A minibinder against a Kunitz trypsin inhibitor, substitution by substitution

The starting design is an 87-residue minibinder that lays its strands against a loop of a Kunitz trypsin inhibitor from Thalictroideae. None of these binders has been made or tested; structures and binding effects alike are computed predictions.

Target sequence: MVYFAKKTLLWFVLANPLFIVAQPPTPVLDTAGQPLRAGAGYYIVPNASNRGGTVTLVSRNNSCPLFVGQENTVGAAGLPVIFTPDIASAIIGESRDFTVTFDASTTCIQSTEWALESNPSSQERTLITTGVGSARKLYLRIDRDANGYKLVFCPSNCPTCRFRCGDVGVYTDRTGMRILALYYPPALPVVFRRA

Starting binder: MKIKIVGKENPASIKKPDKKPQDATASLTPISDDTYKLKVVELKDGKPVKTYESPAYGVADLLKKGKSSLNFVIFDEDGELLEVTVR

The two are predicted to dock like this:
């Protein structure tokens, strides 16, 4: 009886296309080896000793809006972020879209949600700002990269779009300010430390 | 436990880009429903050395979260960006 039931159940699963079992996404891990949790705070830390400090807010021309940047000093603290998955989930999966917001209040009349600069001064890159810098939400994902992770723009919620995927790197302006930029290789290697 | 910073001084830290944090105290005074005035007093050896005041926006949503620390980003009088962490 039990032997028949096990065989019948296996046949039913394999032969029935309506019974599809999706594999869960591979969790992105923090520096303690725990899955990143949606709505929790994390520092985005460079995964290389000579790549500067933690991701933070920076001011260009001492004004608003604030940009997404990086501390110049290795080991310097930045600001925590919150990941919000595009498709509701308790954890952040590899290669799954999310929005990013700094867990901070600012003097600027705007949100701290990450956005693309709406009028880029260069065609080679697009700087990552905060607030409403673009008509579309900025969706990012986290992919494995060598010894850690990288932030990637490859939105899955626009099947008719012809935009290419690109990595998030770091642009250094002439004042030495480090600003995260889309399409600006090499990708910034990162790890995530729970705040 | 929620930080109760409205009308009260709380332990805080203040830092400039690429600098080590300094001890501070911080308090919030409401201006409107979503706008507060952040007052920060920088300390050296426990003594006040400088005071900063700035508007802060989106504070109501930040306070609702019930977090054990709050982060603020303001400009000083020279336009330098300051990060304030309240605990």
């Amino acid at each position: 009886m039990v032997y028949f039931a096990k065989k019948t159940l296996l046949w039913f699963v394999l032969a029935n296309p309506l019974f599809i079992v999706a594999q869960p996404p591979t969790p992105v891990l923090d520096t303690a080896g725990q899955p990143l949790r949606a709505g929790a705070g994390y520092y985005i830390v460079p995964n290389a000793s000579n790549r500067g400090g933690t991701v933070t807010l920076v001011s260009r021309n001492n004004s608003c809006p604030l940009f997404v940047g990086q501390e110049n000093t290795v080991g310097a603290a930045g600001l925590p972020v919150i990941f919000t998955p595009d498709i509701a989930s308790a954890i952040i999966g590899e290669s799954r879209d999310f929005t990013v917001t700094f867990d901070a209040s600012t003097t600027c009349i705007q949100s701290t949600e990450w956005a693309l600069e709406s009028n880029p001064s260069s065609q080679e890159r697009t700087l990552i700002t905060t607030g409403v810098g673009s008509a579309r939400k900025l969706y990012l994902r986290i992919d494995r990269d060598a010894n850690g992770y990288k932030l990637v723009f490859c939105p899955s919620n626009c099947p008719t779009c012809r935009f290419r995927c690109g990595d998030v790197g770091v642009y250094t302006d002439r004042t030495g300010m480090r600003i995260l930029a889309l399409y600006y290789p090499p990708a910034l290697p990162v790890v995530f430390r729970r705040a | 436990m929620k930080i109760k910073i409205v009308g009260k001084e709380n332990p805080a830290s203040i830092k400039k880009p690429d600098k080590k944090p300094q001890d501070a105290t911080a308090s919030l005074t409401p201006i409107s429903d979503d706008t507060y005035k952040l007052k920060v007093v920088e300390l050296k050896d426990g003594k006040p050395v400088k005071t900063y005041e700035s508007p802060a926006y989106g504070v109501a949503d930040l306070l609702k979260k019930g977090k054990s620390s709050l982060n603020f980003v303001i400009f000083d009088e020279d336009g330098e960006l300051l990060e304030v962490t309240v605990r």

Binder Y57, N71 and V73 form backbone hydrogen bonds with the target stretch from S105 to T107, while binder S54 and P55 hydrogen-bond to target T107. Binder L62 and F72 rest on target S105, F75 lies against target S59, N62, S63, L66 and T107, and L81 covers target V58 and S59. Salt bridges join binder K15 to target E71 and binder K67 to target D103. Binder D18 and E83 also sit near target E71.

Every substitution below is in the binder, and each design is built from and compared with the incumbent, the best design so far.

In our computational screen, D18N/Y57V is predicted to weaken binding greatly. Loop residue D18 hydrogen-bonds with target E71, N72 and T73, whereas asparagine only grazes the latter two. On strand 4, Y57 lies across target T107, C108 and I109. Valine keeps the backbone bond to target S105 and the contact with I109, but loses the rest, including a backbone bond to T106. Binder F75 also leaves target L66. Both substituted sites lose contacts, so neither can take the blame alone.

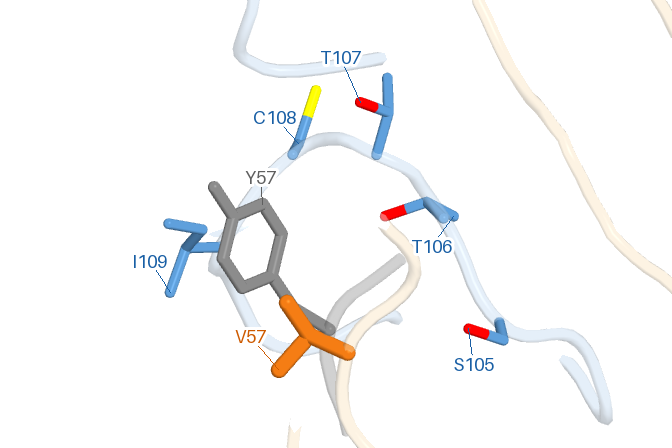
Y57V beside target S105 through I109, with the old side chain gray, the new one orange and target residues blue. Throughout, dashed lines are the polar contacts of just the one model drawn; some don't hold up in repeat predictions, and the text doesn't count them.

Flag on K67L: a large affinity loss is predicted. Binder K67, in a loop, rests against target D103 and forms a salt bridge with it. Leucine has no charge to offer that carboxylate, and the variant has no reliable bound pose. The lost charge pairing is a likely cause, though there are no new contacts to inspect.

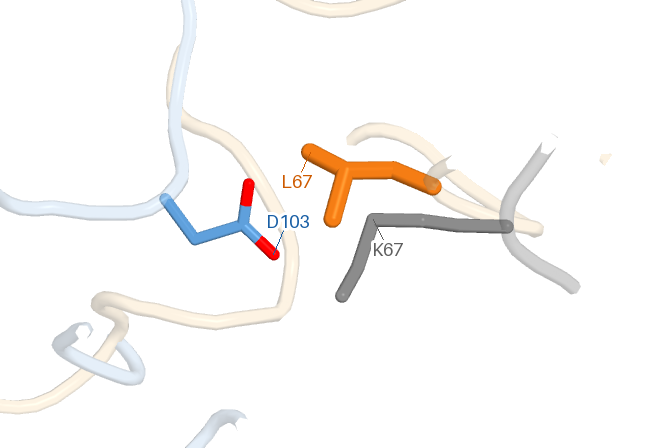
K67L near target D103, with the variant laid onto the earlier design's pose.

In the event of L62I, predicted affinity drops sharply. Binder L62 reaches from helix 1 to target S105, and with isoleucine the complex cannot be placed with confidence. The two side chains are the same size, but isoleucine branches next to the backbone and suits helices less well. Shape may therefore matter here, although the contacts alone do not explain so large an effect.

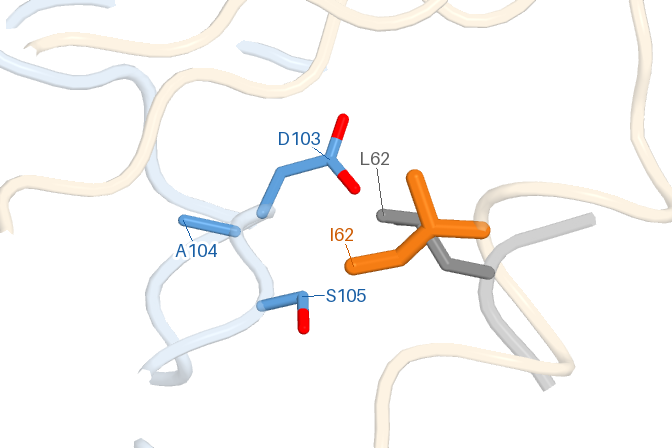
L62I near target D103, A104 and S105, with the variant laid onto the earlier design's pose.

The screen predicts much weaker binding for K15R/K67Y, with no dependable pose. On strand 1, arginine could in principle keep the salt bridge that K15 makes with target E71. Tyrosine at 67, like leucine, removes the positive charge facing target D103. That shared loss is a plausible explanation, but K15R may contribute too.

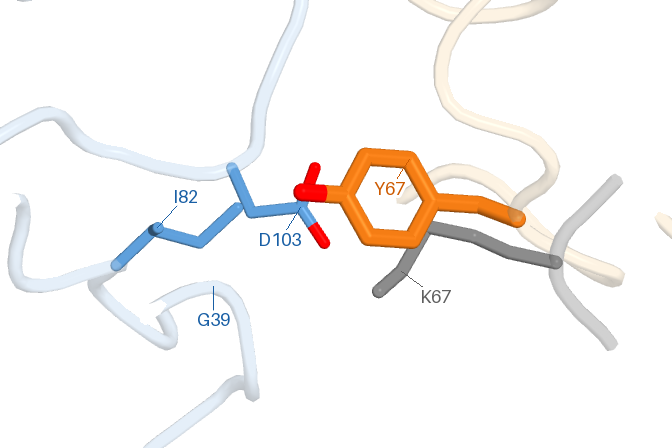
K67Y with target G39, I82 and D103, the variant laid onto the earlier design's pose.

Flag on Y57A/L81F: a steep predicted fall in affinity. Alanine removes the ring that covers target T107 to I109, while phenylalanine adds bulk on strand 6, where L81 meets target V58 and S59. No convincing pose emerges. A gap at one site, crowding at the other, or both could be responsible.

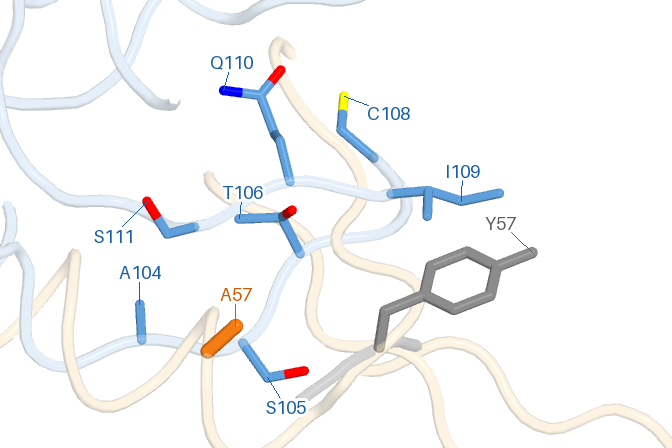
Y57A with target A104 to T106 and C108 to S111, the variant laid onto the earlier design's pose.

With D61E/E83Q, affinity is expected to increase. Binder position 61, on helix 1, makes no lasting target contact as either residue. On strand 6, E83 hydrogen-bonds to target T56 but puts a negative charge near target E71. Neutral glutamine stays against target L79 and bonds to the backbone of G78 instead, while binder F75 loses its contact with target L66. Relief of charge repulsion is a reasonable guess, but this pair does not isolate it. Both substitutions carry forward in the new incumbent.

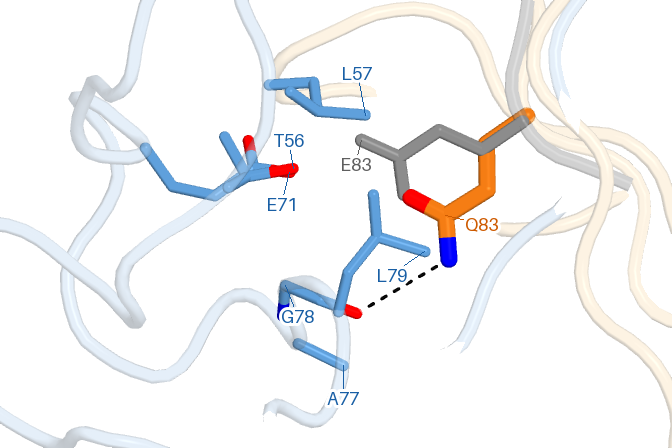
E83Q among target T56, L57, E71, A77, G78 and L79.

In our screen, G58R is predicted to strengthen binding. Glycine in this binder loop merely brushes target S105. Arginine hydrogen-bonds to the backbone of target I109 and lies along Q110 and S111, its long side chain apparently extending the interface to new surface. The gain comes even though binder K67 loses its packing against target D103, keeping the salt bridge, and binder N71 loses its bond to the D103 backbone. G58R joins the incumbent.

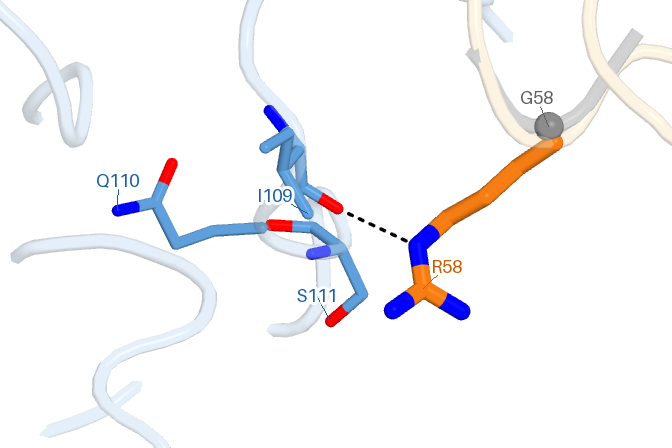
G58R beside target I109, Q110 and S111.

Flag on G7N/Y57T: a major affinity loss in the model. Binder loop position 7 has no steady target contact before or after. Threonine at 57 behaves like valine, keeping target S105 and I109 but giving up T106, T107 and C108. Binder R58 also loses its hold on target I109 and Q110, although K67 settles back against target D103. The tyrosine ring may help position its neighbor, but an indirect effect of G7N cannot be excluded.

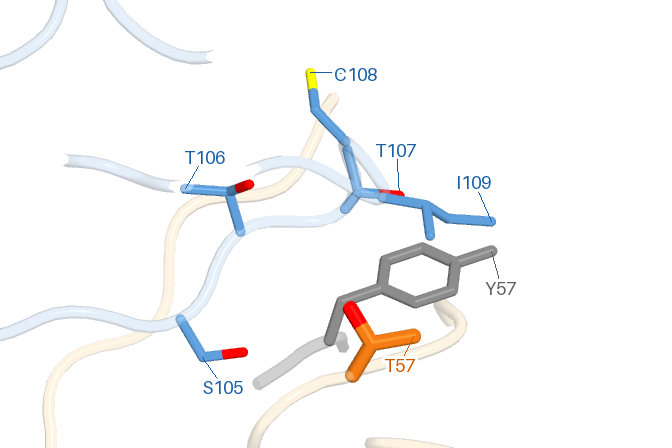
Y57T beside target S105 through I109.

In the event of N71Y/V73Q, modelled affinity falls a long way. Both binder residues sit on strand 5, touch target L79 and pair with the target backbone, N71 at S105 and V73 at S105 and T107. The variant has no trustworthy pose. Side chains do not make those backbone bonds, but larger ones could keep the backbones from coming close enough to form them.

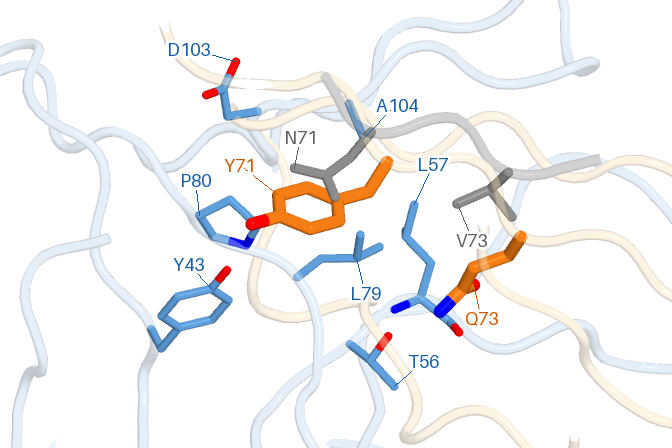
N71Y/V73Q with target Y43, T56, L57, L79, P80, D103 and A104, the variant laid onto the earlier design's pose.

The screen predicts that D18H/R58S weakens binding severely, leaving the pose uncertain. Histidine replaces the compact aspartate that bonds to target E71, N72 and T73, and serine is probably too short to follow arginine out to target I109, Q110 and S111. Separate patches are altered at once, and their shares of the loss cannot be read from this design.

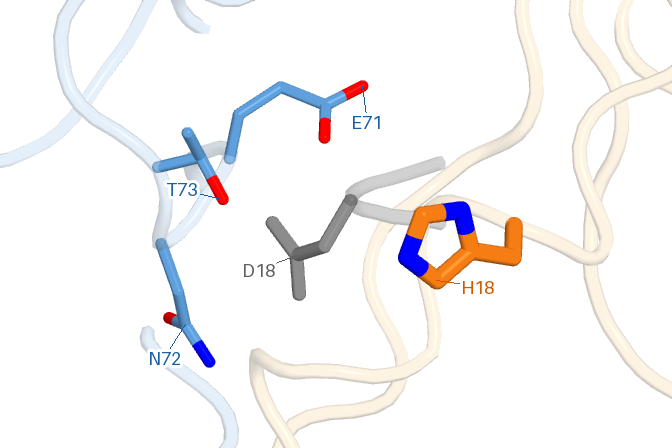
D18H near target E71, N72 and T73, with the variant laid onto the earlier design's pose.

Flag on D18R/Y57R: much lower predicted affinity. On charge alone, arginine at binder position 18 looks suited to target E71, but it may be unable to reproduce aspartate's short-range hydrogen bonds. At 57, a flexible, charged chain replaces the flat ring on target T107 to I109. With no well-defined pose, either explanation remains an inference.

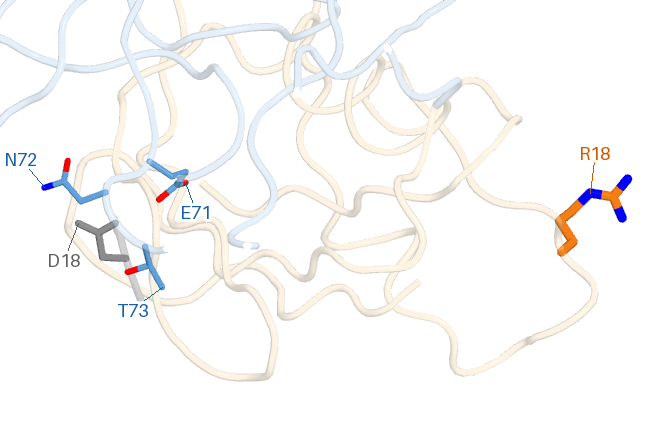
D18R near target E71, N72 and T73, with the variant laid onto the earlier design's pose.

With N71M, affinity is expected to decrease greatly. Binder N71 tucks against target L79 and A104, nonpolar neighbors that might seem to invite methionine. Yet the variant finds no secure pose. This single substitution shows that the position is sensitive by itself, perhaps because a longer chain disturbs the backbone pairing with target S105.

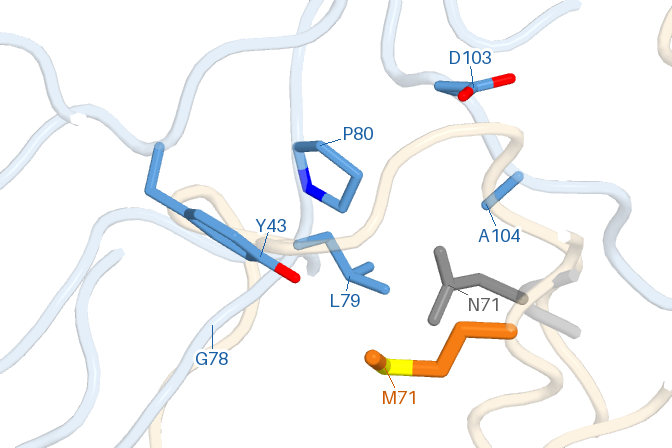
N71M with target Y43, G78, L79, P80, D103 and A104, the variant laid onto the earlier design's pose.

In our screen, N71V is predicted to weaken binding greatly, again without a reliable pose. Valine is small and favors strands, so excess bulk cannot be the whole story beside target L79 and A104. Tyrosine, methionine and valine all lack asparagine's amide, which bonds to the target D103 backbone in some designs. The incumbent lacks that bond, however, so the contacts give only a partial explanation.

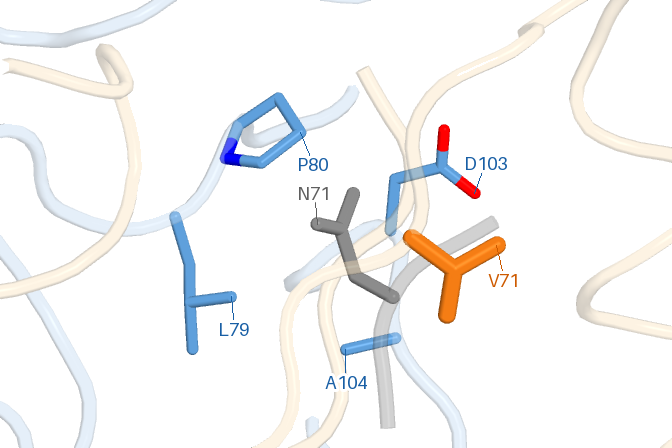
N71V near target L79, P80, D103 and A104, with the variant laid onto the earlier design's pose.

Flag on A56V/Q83E: little or no predicted change in affinity. On strand 4, valine rests on target T106, which alanine hardly reaches. Glutamate at 83 trades target G78 and L79 for the T56 hydrogen bond and again sits near target E71. Binder R58 gains a backbone bond to target S105 as Y57 loses one, and N71 regains its bond to target D103. Better packing may offset the repulsion, or position 83 may matter less than it first appeared. The incumbent stays.

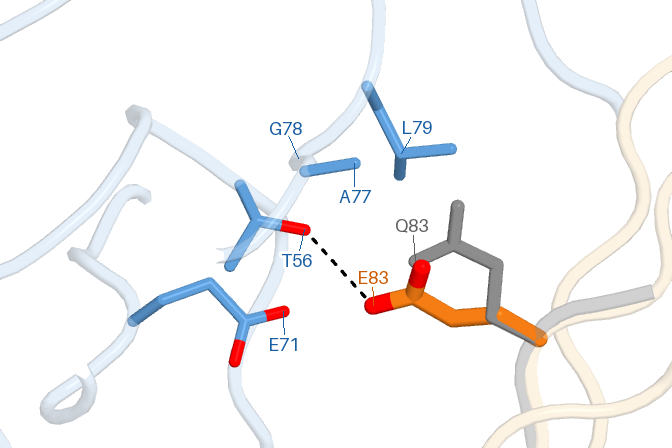
Q83E among target T56, E71, A77, G78 and L79.

In the event of D78N, predicted affinity stays about where it is. This binder loop residue only skims target N62 as either aspartate or asparagine, so its charge probably has little to act on. Binder N71 recovers its bond to the target D103 backbone with no evident benefit, and the substitution is not kept.

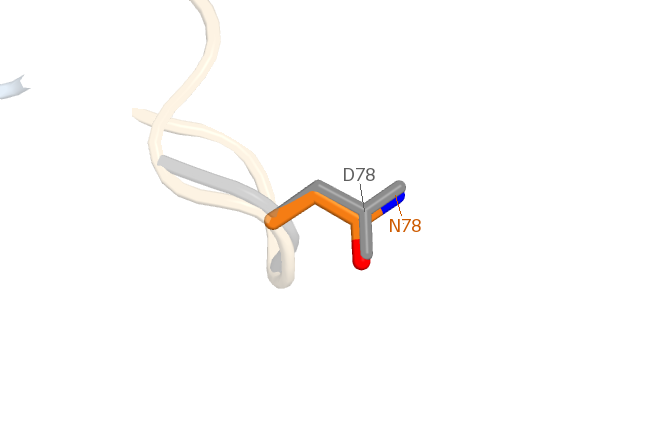
D78N, with no target residue close enough to be drawn.

The screen predicts that D18H alone weakens binding. Histidine gives up aspartate's hydrogen bonds with target E71, N72 and T73, keeping only a glancing touch on T73. Elsewhere, binder R58 loses its bond to target I109 and binder I74 comes off target T107. Aspartate's fit seems to outweigh its like charge beside E71. The loss is milder than with D18H/R58S, suggesting that removing R58 added to that result.

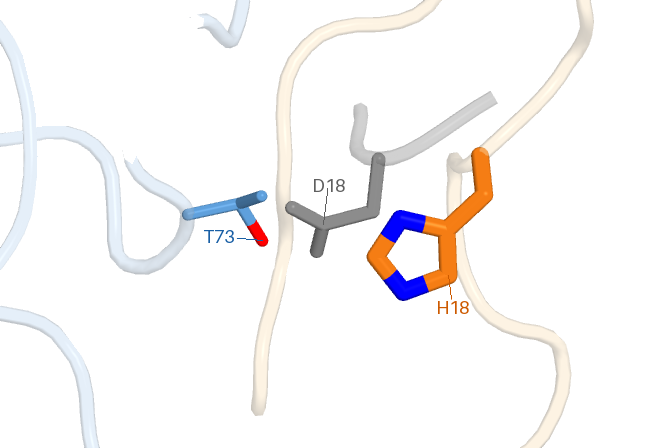
D18H beside target T73, with the old binder laid onto the new pose.

The best design overall carries G58R/D61E/E83Q. It is predicted to bind far better than the starting design, and its modelled interface is confident.

Final binder: MKIKIVGKENPASIKKPDKKPQDATASLTPISDDTYKLKVVELKDGKPVKTYESPAYRVAELLKKGKSSLNFVIFDEDGELLQVTVR

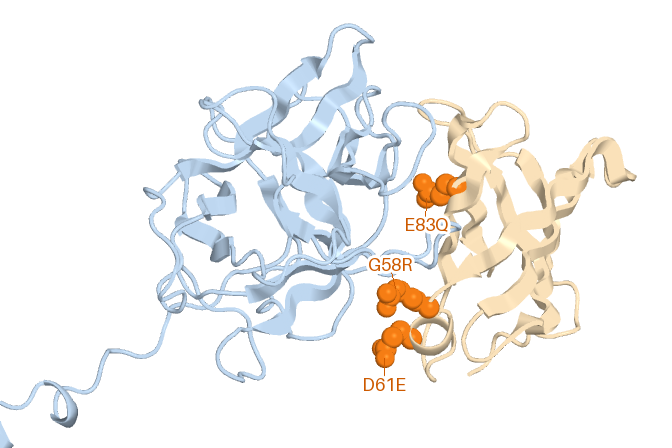
The whole final complex, with the target pale blue, the binder pale orange and side chains that differ from the start as orange spheres.

The predictions favor a binder that preserves backbone pairing with target S105 to T107 through binder positions 57, 71 and 73. They favor asparagine at 71, leucine at 62 beside target D103 to S105, and lysine at 67 to pair with D103. A broad aromatic ring at 57 appears to suit target T107 to I109, although Y57 was only ever replaced alongside another residue. Arginine at 58, reaching target I109 to S111, gives the one predicted gain traceable to a single substitution.

Around target E71 to T73, the predictions favor compact, hydrogen-bonding aspartate at binder position 18 and, more tentatively, neutral glutamine at 83. Binder K15, V73, F75 and L81 remain in the interface, but none was varied alone. The changes to avoid, on these predictions, are shrinking 57, removing the positive charge at 67, putting isoleucine at 62 or a nonpolar side chain at 71, and replacing D18 on the strength of a nearby like charge alone.